Scientist: The target is a lipocalin-like domain-containing protein from Bacteroides, with this sequence: MKTMMKLFSFSLFTLLTLFTVTGCSDDDSDLTALIGESVWKGKLTSVFDGVSYENDVRIEFYQDGTGIFCEVKTEERYDEFTYQLSDNGIQFTTVREGAPLKGYWWLLECSDNQLSLRTHIGDEANYHLLEIERLR

The starting minibinder is: SLSPEEERIIEEVIRRARARARGDPRLERVVERFARRAFGFPVEMVENFLRVVERYGDSEKADQALWSMKPRPQ

Colleague: All the structures and binding effects here are computed, not measured, so they may be mistaken.

Scientist: What does E60K, in the binder's fourth helix, do?

Colleague: It is predicted to be very damaging. The binder's Glu60 forms a salt bridge with the target's Lys102 and rests against its Glu97. With lysine there, the model cannot place the binder reliably. A likely reason is that an attraction to Lys102 becomes a repulsion. The starting design stays.

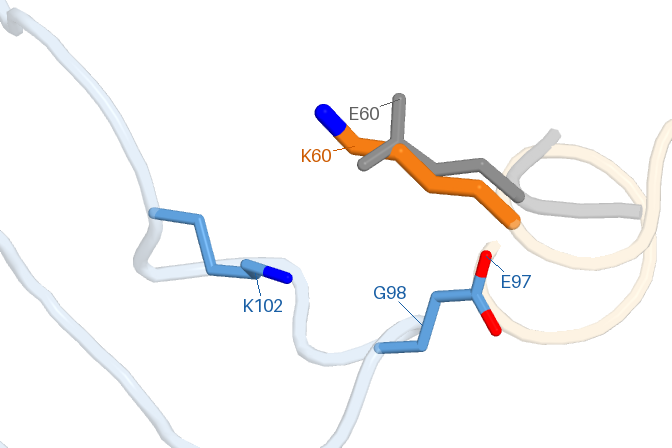
E60K near the target's Glu97, Gly98 and Lys102, with the old side chain gray, the new one orange and target residues blue. Here and below, any dashes link polar atoms that lie close in one sampled model; the text counts only contacts that most of the models share.

Scientist: How about Y56H in the third helix together with K61F in the fourth?

Colleague: The pair is predicted to be harmless, with no gain, so it is not kept. The binder's Tyr56 lies against the target's Asp49 and hydrogen bonds to Asn126, whereas histidine bonds to Asp49. Phe61 keeps the old lysine's contact with the target's Phe48 and also reaches Asn126. Meanwhile, the binder's Arg51 lets go of Asp49. Gains and losses may cancel, but the two mutations cannot be judged separately here.

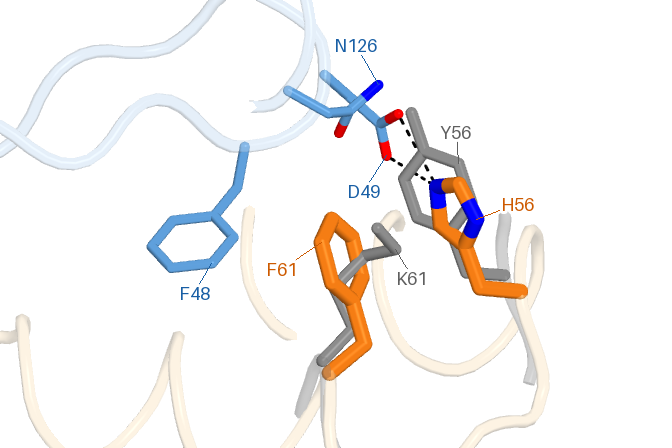
Y56H and K61F with the target's Phe48, Asp49 and Asn126.

Scientist: And K61M by itself?

Colleague: That variant is much more likely to bind, by the model, and becomes the best design so far. Like lysine, methionine touches the target's Phe48, and it also reaches Asn126. The binder's Val52 now meets Phe48 too, and its Asn48 gains hydrogen bonds to the Phe48 backbone and Tyr53. A flexible, uncharged chain probably suits this aromatic surface better than one with a charged tip that needs water.

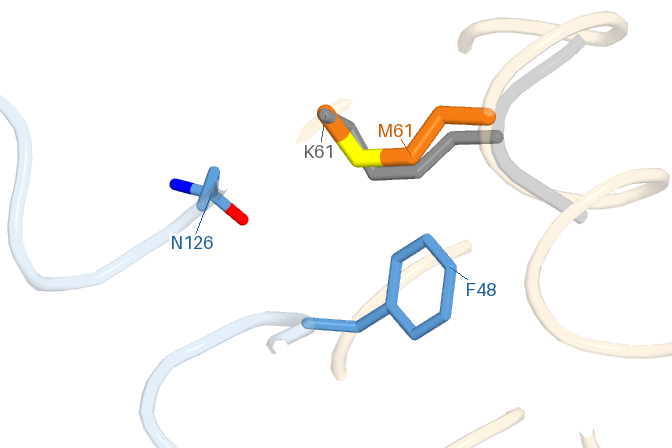
K61M beside the target's Phe48 and Asn126.

Scientist: What happens with A65L, one turn along that helix?

Colleague: It is predicted to be helpful, and it joins Met61 in the best design so far. Alanine reaches only the target's Phe48, while leucine spans Phe48 and Tyr53. Covering more of these rings with a nonpolar side chain seems to outweigh losing the bond from the binder's Asn48 to the Phe48 backbone.

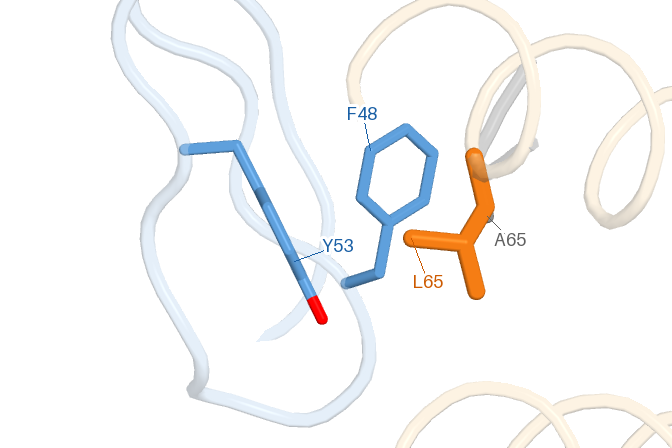
A65L with the target's Phe48 and Tyr53.

Scientist: What about A19E in the first helix with R26K in the second?

Colleague: The model finds them tolerated, with no real change, and neither is carried forward. Binder position 19 has no lasting contact with the target as either residue. Arg26 forms a salt bridge with the target's Glu97, which the shorter lysine only grazes, so that bridge appears dispensable.

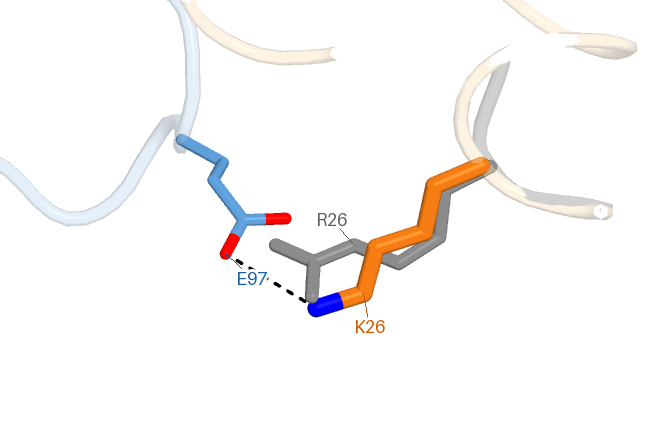
R26K near the target's Glu97.

Scientist: How does M69Y fare, in the loop after the binder's fourth helix?

Colleague: It is predicted to be strongly harmful and is dropped. Methionine only brushes the target's Tyr53 and Arg77. Tyrosine settles against Tyr53, and its backbone hydrogen bonds to Arg77. Elsewhere, though, the binder's Val52 loses the target's Phe48, and its Glu60 loses Glu97. Accommodating the rigid ring may disturb the wider fit, so new local contacts need not mean a better interface.

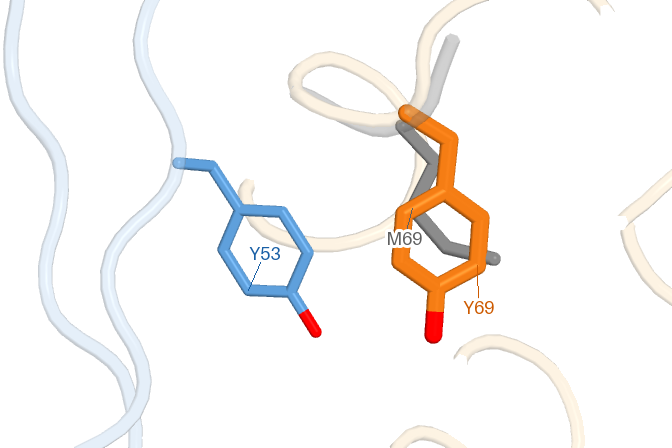
M69Y beside the target's Tyr53.

Scientist: Back in the second helix, what does R26H do?

Colleague: It leaves the binder about as likely to bind, by the model, and is not adopted. Histidine touches and hydrogen bonds to the target's Glu97 in place of arginine's salt bridge. Again, that particular charge pair seems unnecessary.

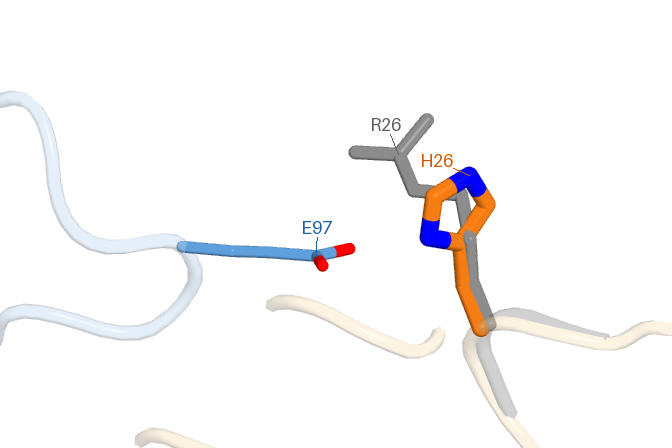
R26H with the target's Glu97.

Scientist: And R33E, further along the same helix?

Colleague: This charge reversal is predicted to be harmless but no help, so Arg33 stays. Neither side chain makes steady contact with the target, which probably explains the indifference.

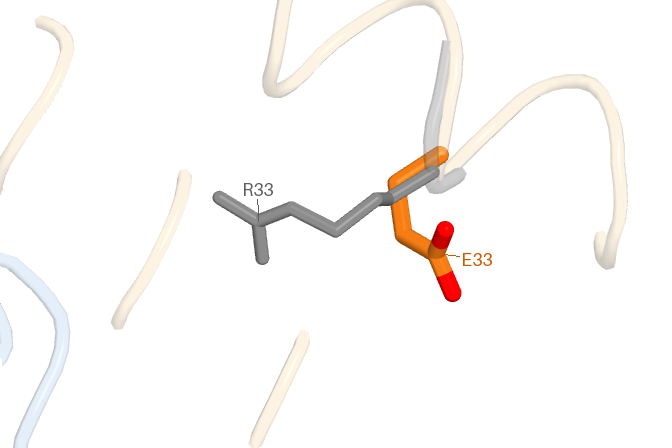
R33E, with no target residue close enough to be drawn.

Scientist: What if Y56F takes the hydroxyl off the binder's Tyr56?

Colleague: The prediction is essentially unchanged, so the mutation is tolerated but not kept. In the best design so far, tyrosine hydrogen bonds to the target's Asp49 and Asn126. Phenylalanine gives up those bonds but still leans on Asp49, and the binder's Arg51 gains a bond to the Asp49 backbone. The hydroxyl appears optional.

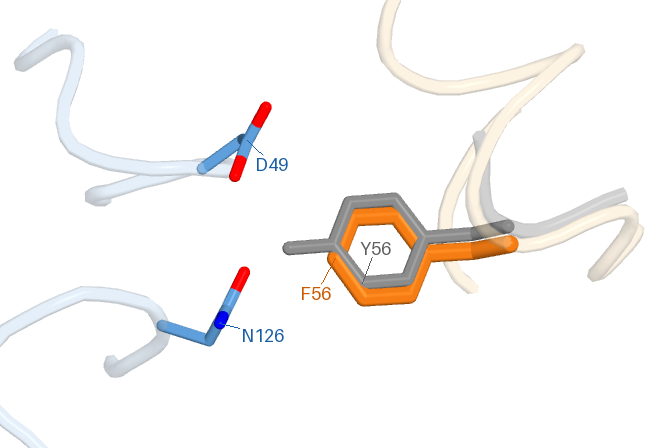
Y56F with the target's Asp49 and Asn126.

Scientist: What comes of V52E in the third helix with Q64A in the fourth?

Colleague: Together they are predicted to be severely damaging, and both are discarded. The binder's Val52 sits against the target's Phe48, and glutamate loses that contact. Gln64 touches the target's Phe48 and Gly98 and hydrogen bonds to His128 and the Ala99 backbone, while alanine retains only Phe48. Either a charge beside the aromatic patch or the loss of glutamine's polar network could be responsible, or both.

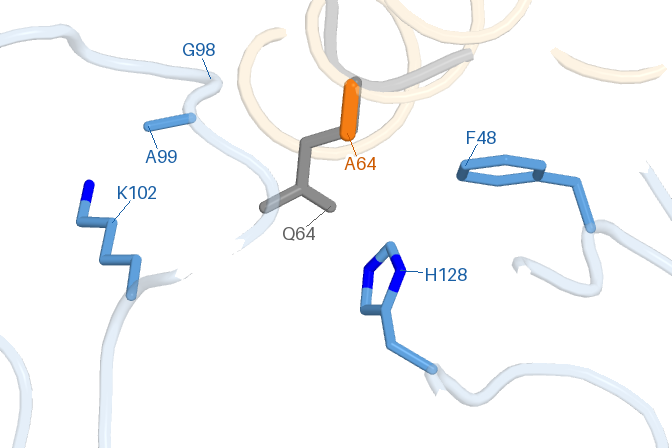
Q64A among the target's Phe48, Gly98, Ala99, Lys102 and His128.

Scientist: What about K70Q, in the binder's tail?

Colleague: By the model it is harmless, with no clear benefit, and Lys70 remains. Both residues hydrogen bond to the backbone of the target's Glu54 and lie against Asn55. Glutamine adds a bond to Asn55. Reaching this strand may matter more than carrying a positive charge.

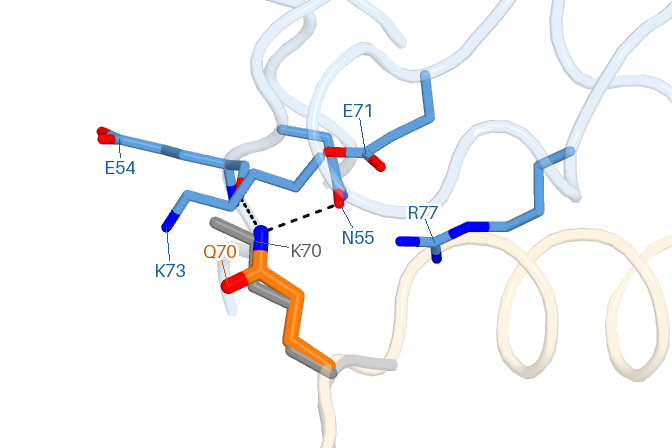
K70Q with the target's Glu54, Asn55, Glu71, Lys73 and Arg77.

Scientist: And E60S with L65M, both in the fourth helix?

Colleague: This variant is predicted to be tolerated, about level with the best design so far, which stays. Serine gives up the salt bridge to the target's Lys102 but still touches Glu97 and hydrogen bonds to its backbone. Methionine covers the target's Phe48 and Tyr53 as leucine does. Unless it masks a cost from serine, the trouble with E60K is more likely the positive side chain than the missing bridge.

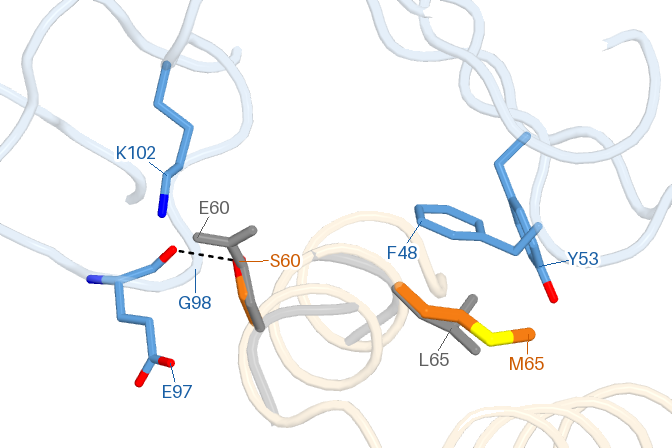
E60S and L65M with the target's Phe48, Tyr53, Glu97, Gly98 and Lys102.

Scientist: What does R26K do alone?

Colleague: It is predicted to be harmless, with nothing gained, and is left out. As before, the salt bridge to the target's Glu97 fades to a glancing contact, this time with no second mutation that could hide a penalty.

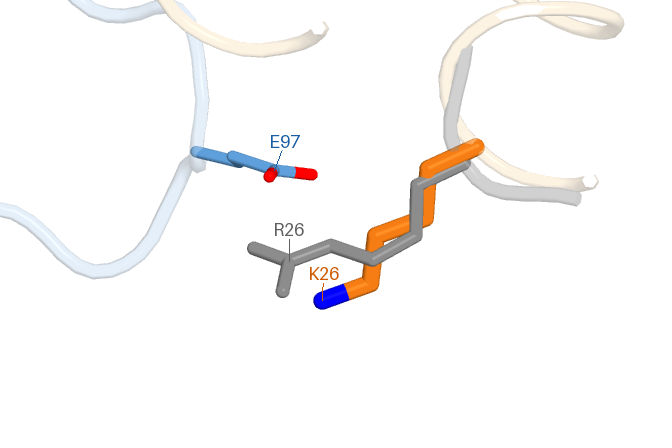
R26K and the target's Glu97.

Scientist: How about R26F combined with K70A?

Colleague: The binder becomes far less likely to bind, by the model, so neither is kept. Phenylalanine has no lasting target contact to replace the bridge to Glu97. Alanine loses the target's Glu54 and Asn55 and only skims Arg77. The binder also shifts, costing its Arg55 the salt bridge to the target's Asp49 and pulling its Tyr56 off that residue. Losing the tail's hold is a plausible cause, but the earlier substitutions at position 26 are all polar, so phenylalanine could also contribute.

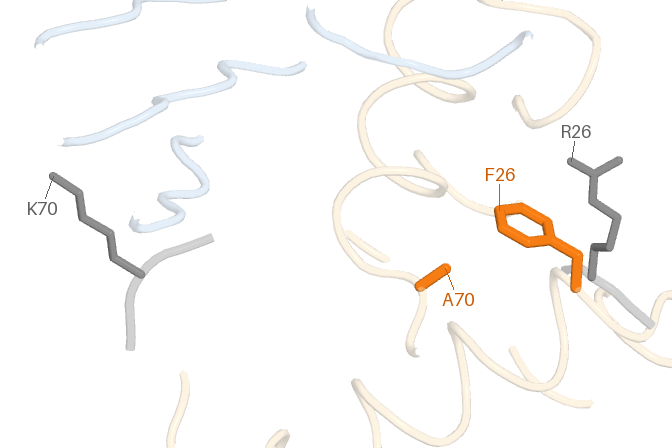
K70A and R26F, with the old binder laid onto the new pose and no target residue close enough to be drawn.

Scientist: What about N48H in the third helix with D63A in the fourth?

Colleague: The pair is predicted to be advantageous, and both enter the best design so far. The binder's Asn48 touches only the target's Val51. Histidine fits against Phe48, Val51 and Tyr53, and hydrogen bonds to Tyr53 and the Phe48 backbone. Ala63 trades aspartate's contact and hydrogen bond with the target's Gly98 for contact with Glu97. A polar ring plausibly suits the aromatic patch, and removing a negative charge near Glu97 may help, but neither mutation can take the credit alone.

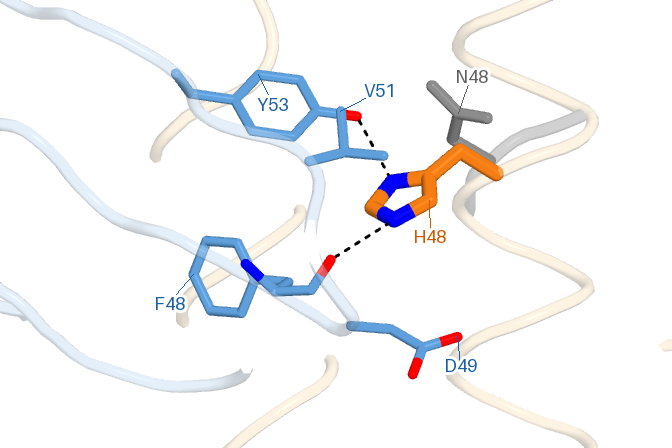
N48H with the target's Phe48, Asp49, Val51 and Tyr53.

Scientist: What happens with R51E in the third helix and L65Y in the fourth?

Colleague: They are predicted to be very harmful and are not retained. The binder's Arg51 forms a salt bridge with the target's Asp49 and bonds to its backbone, whereas glutamate makes no steady contact. Tyr65 keeps leucine's contacts with the target's Phe48 and Tyr53 and adds a hydrogen bond to Tyr53. However, the binder's His48 loses Phe48 and its own bond to Tyr53. Repulsion from Asp49, crowding by tyrosine, or both could explain the result.

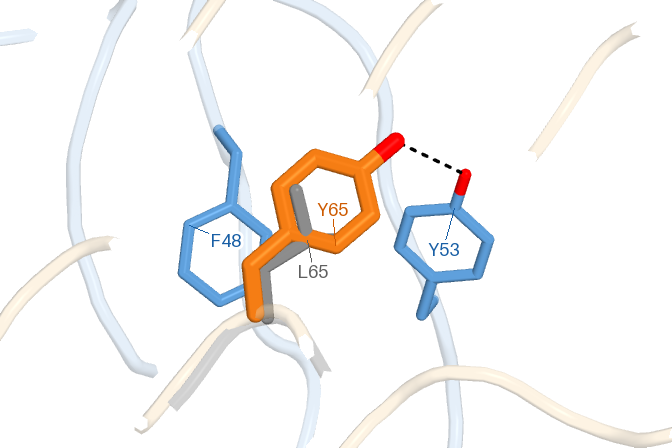
L65Y beside the target's Phe48 and Tyr53.

Scientist: And R51K?

Colleague: That is predicted to be tolerated, with little difference, so Arg51 stays. Lysine hardly reaches the target's Asp49, losing the salt bridge and the backbone bond. Those losses alone therefore seem unlikely to explain the previous variant.

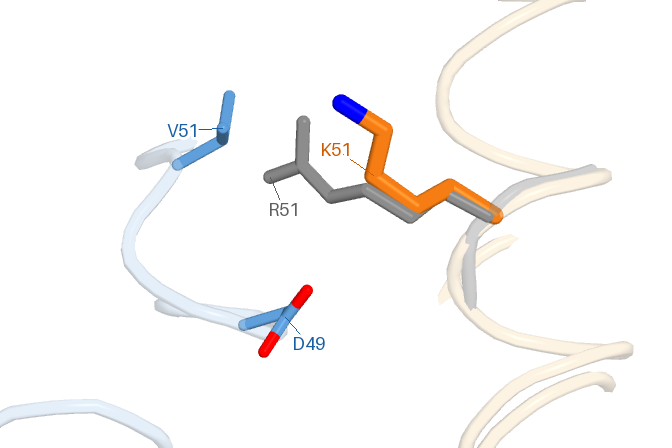
R51K near the target's Asp49 and Val51.

Scientist: Which design is best overall?

Colleague: The one carrying N48H, K61M, D63A and A65L. It has a confidently modelled interface and is predicted to be much more likely to bind than the start. Its sequence is: SLSPEEERIIEEVIRRARARARGDPRLERVVERFARRAFGFPVEMVEHFLRVVERYGDSEMAAQLLWSMKPRPQ

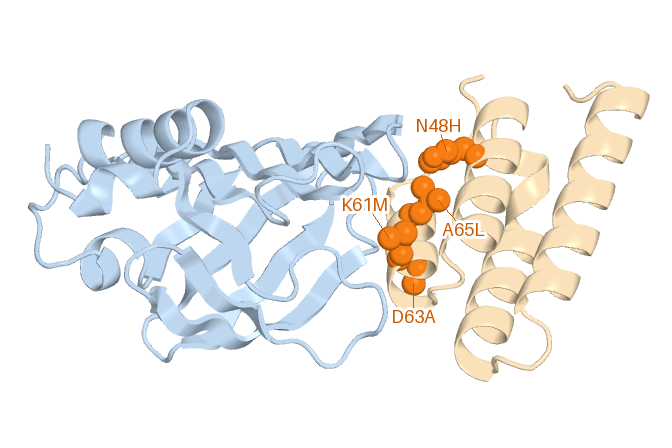
The final complex, with the target pale blue, the binder pale orange and side chains that differ from the start as orange spheres.

Scientist: So what does this target want from a binder?

Colleague: Above all, the predictions favor covering the target's Phe48 and Tyr53 with uncharged side chains. On the binder, that means methionine at 61 and leucine or methionine at 65, alongside Val52 and His48, whose benefit appears only together with Ala63.

They also support keeping Gln64 for its hydrogen bonds, and lysine or glutamine at 70 to reach the target's Glu54 and Asn55. The binder's Trp67 lies against the target's Leu44, Asn55, Phe69, Glu71, Arg77 and Pro100, and its Arg55 pairs with Asp49. Both look important, though no variant tests them.

Individual salt bridges from binder positions 26, 51 and 60 appear replaceable. The predictions disfavor lysine at 60, near the target's Lys102, and tyrosine at 69. With less certainty, because these mutations come in pairs, they argue against glutamate at 51 or 52, tyrosine at 65, phenylalanine at 26, and shortening 64 or 70 to alanine.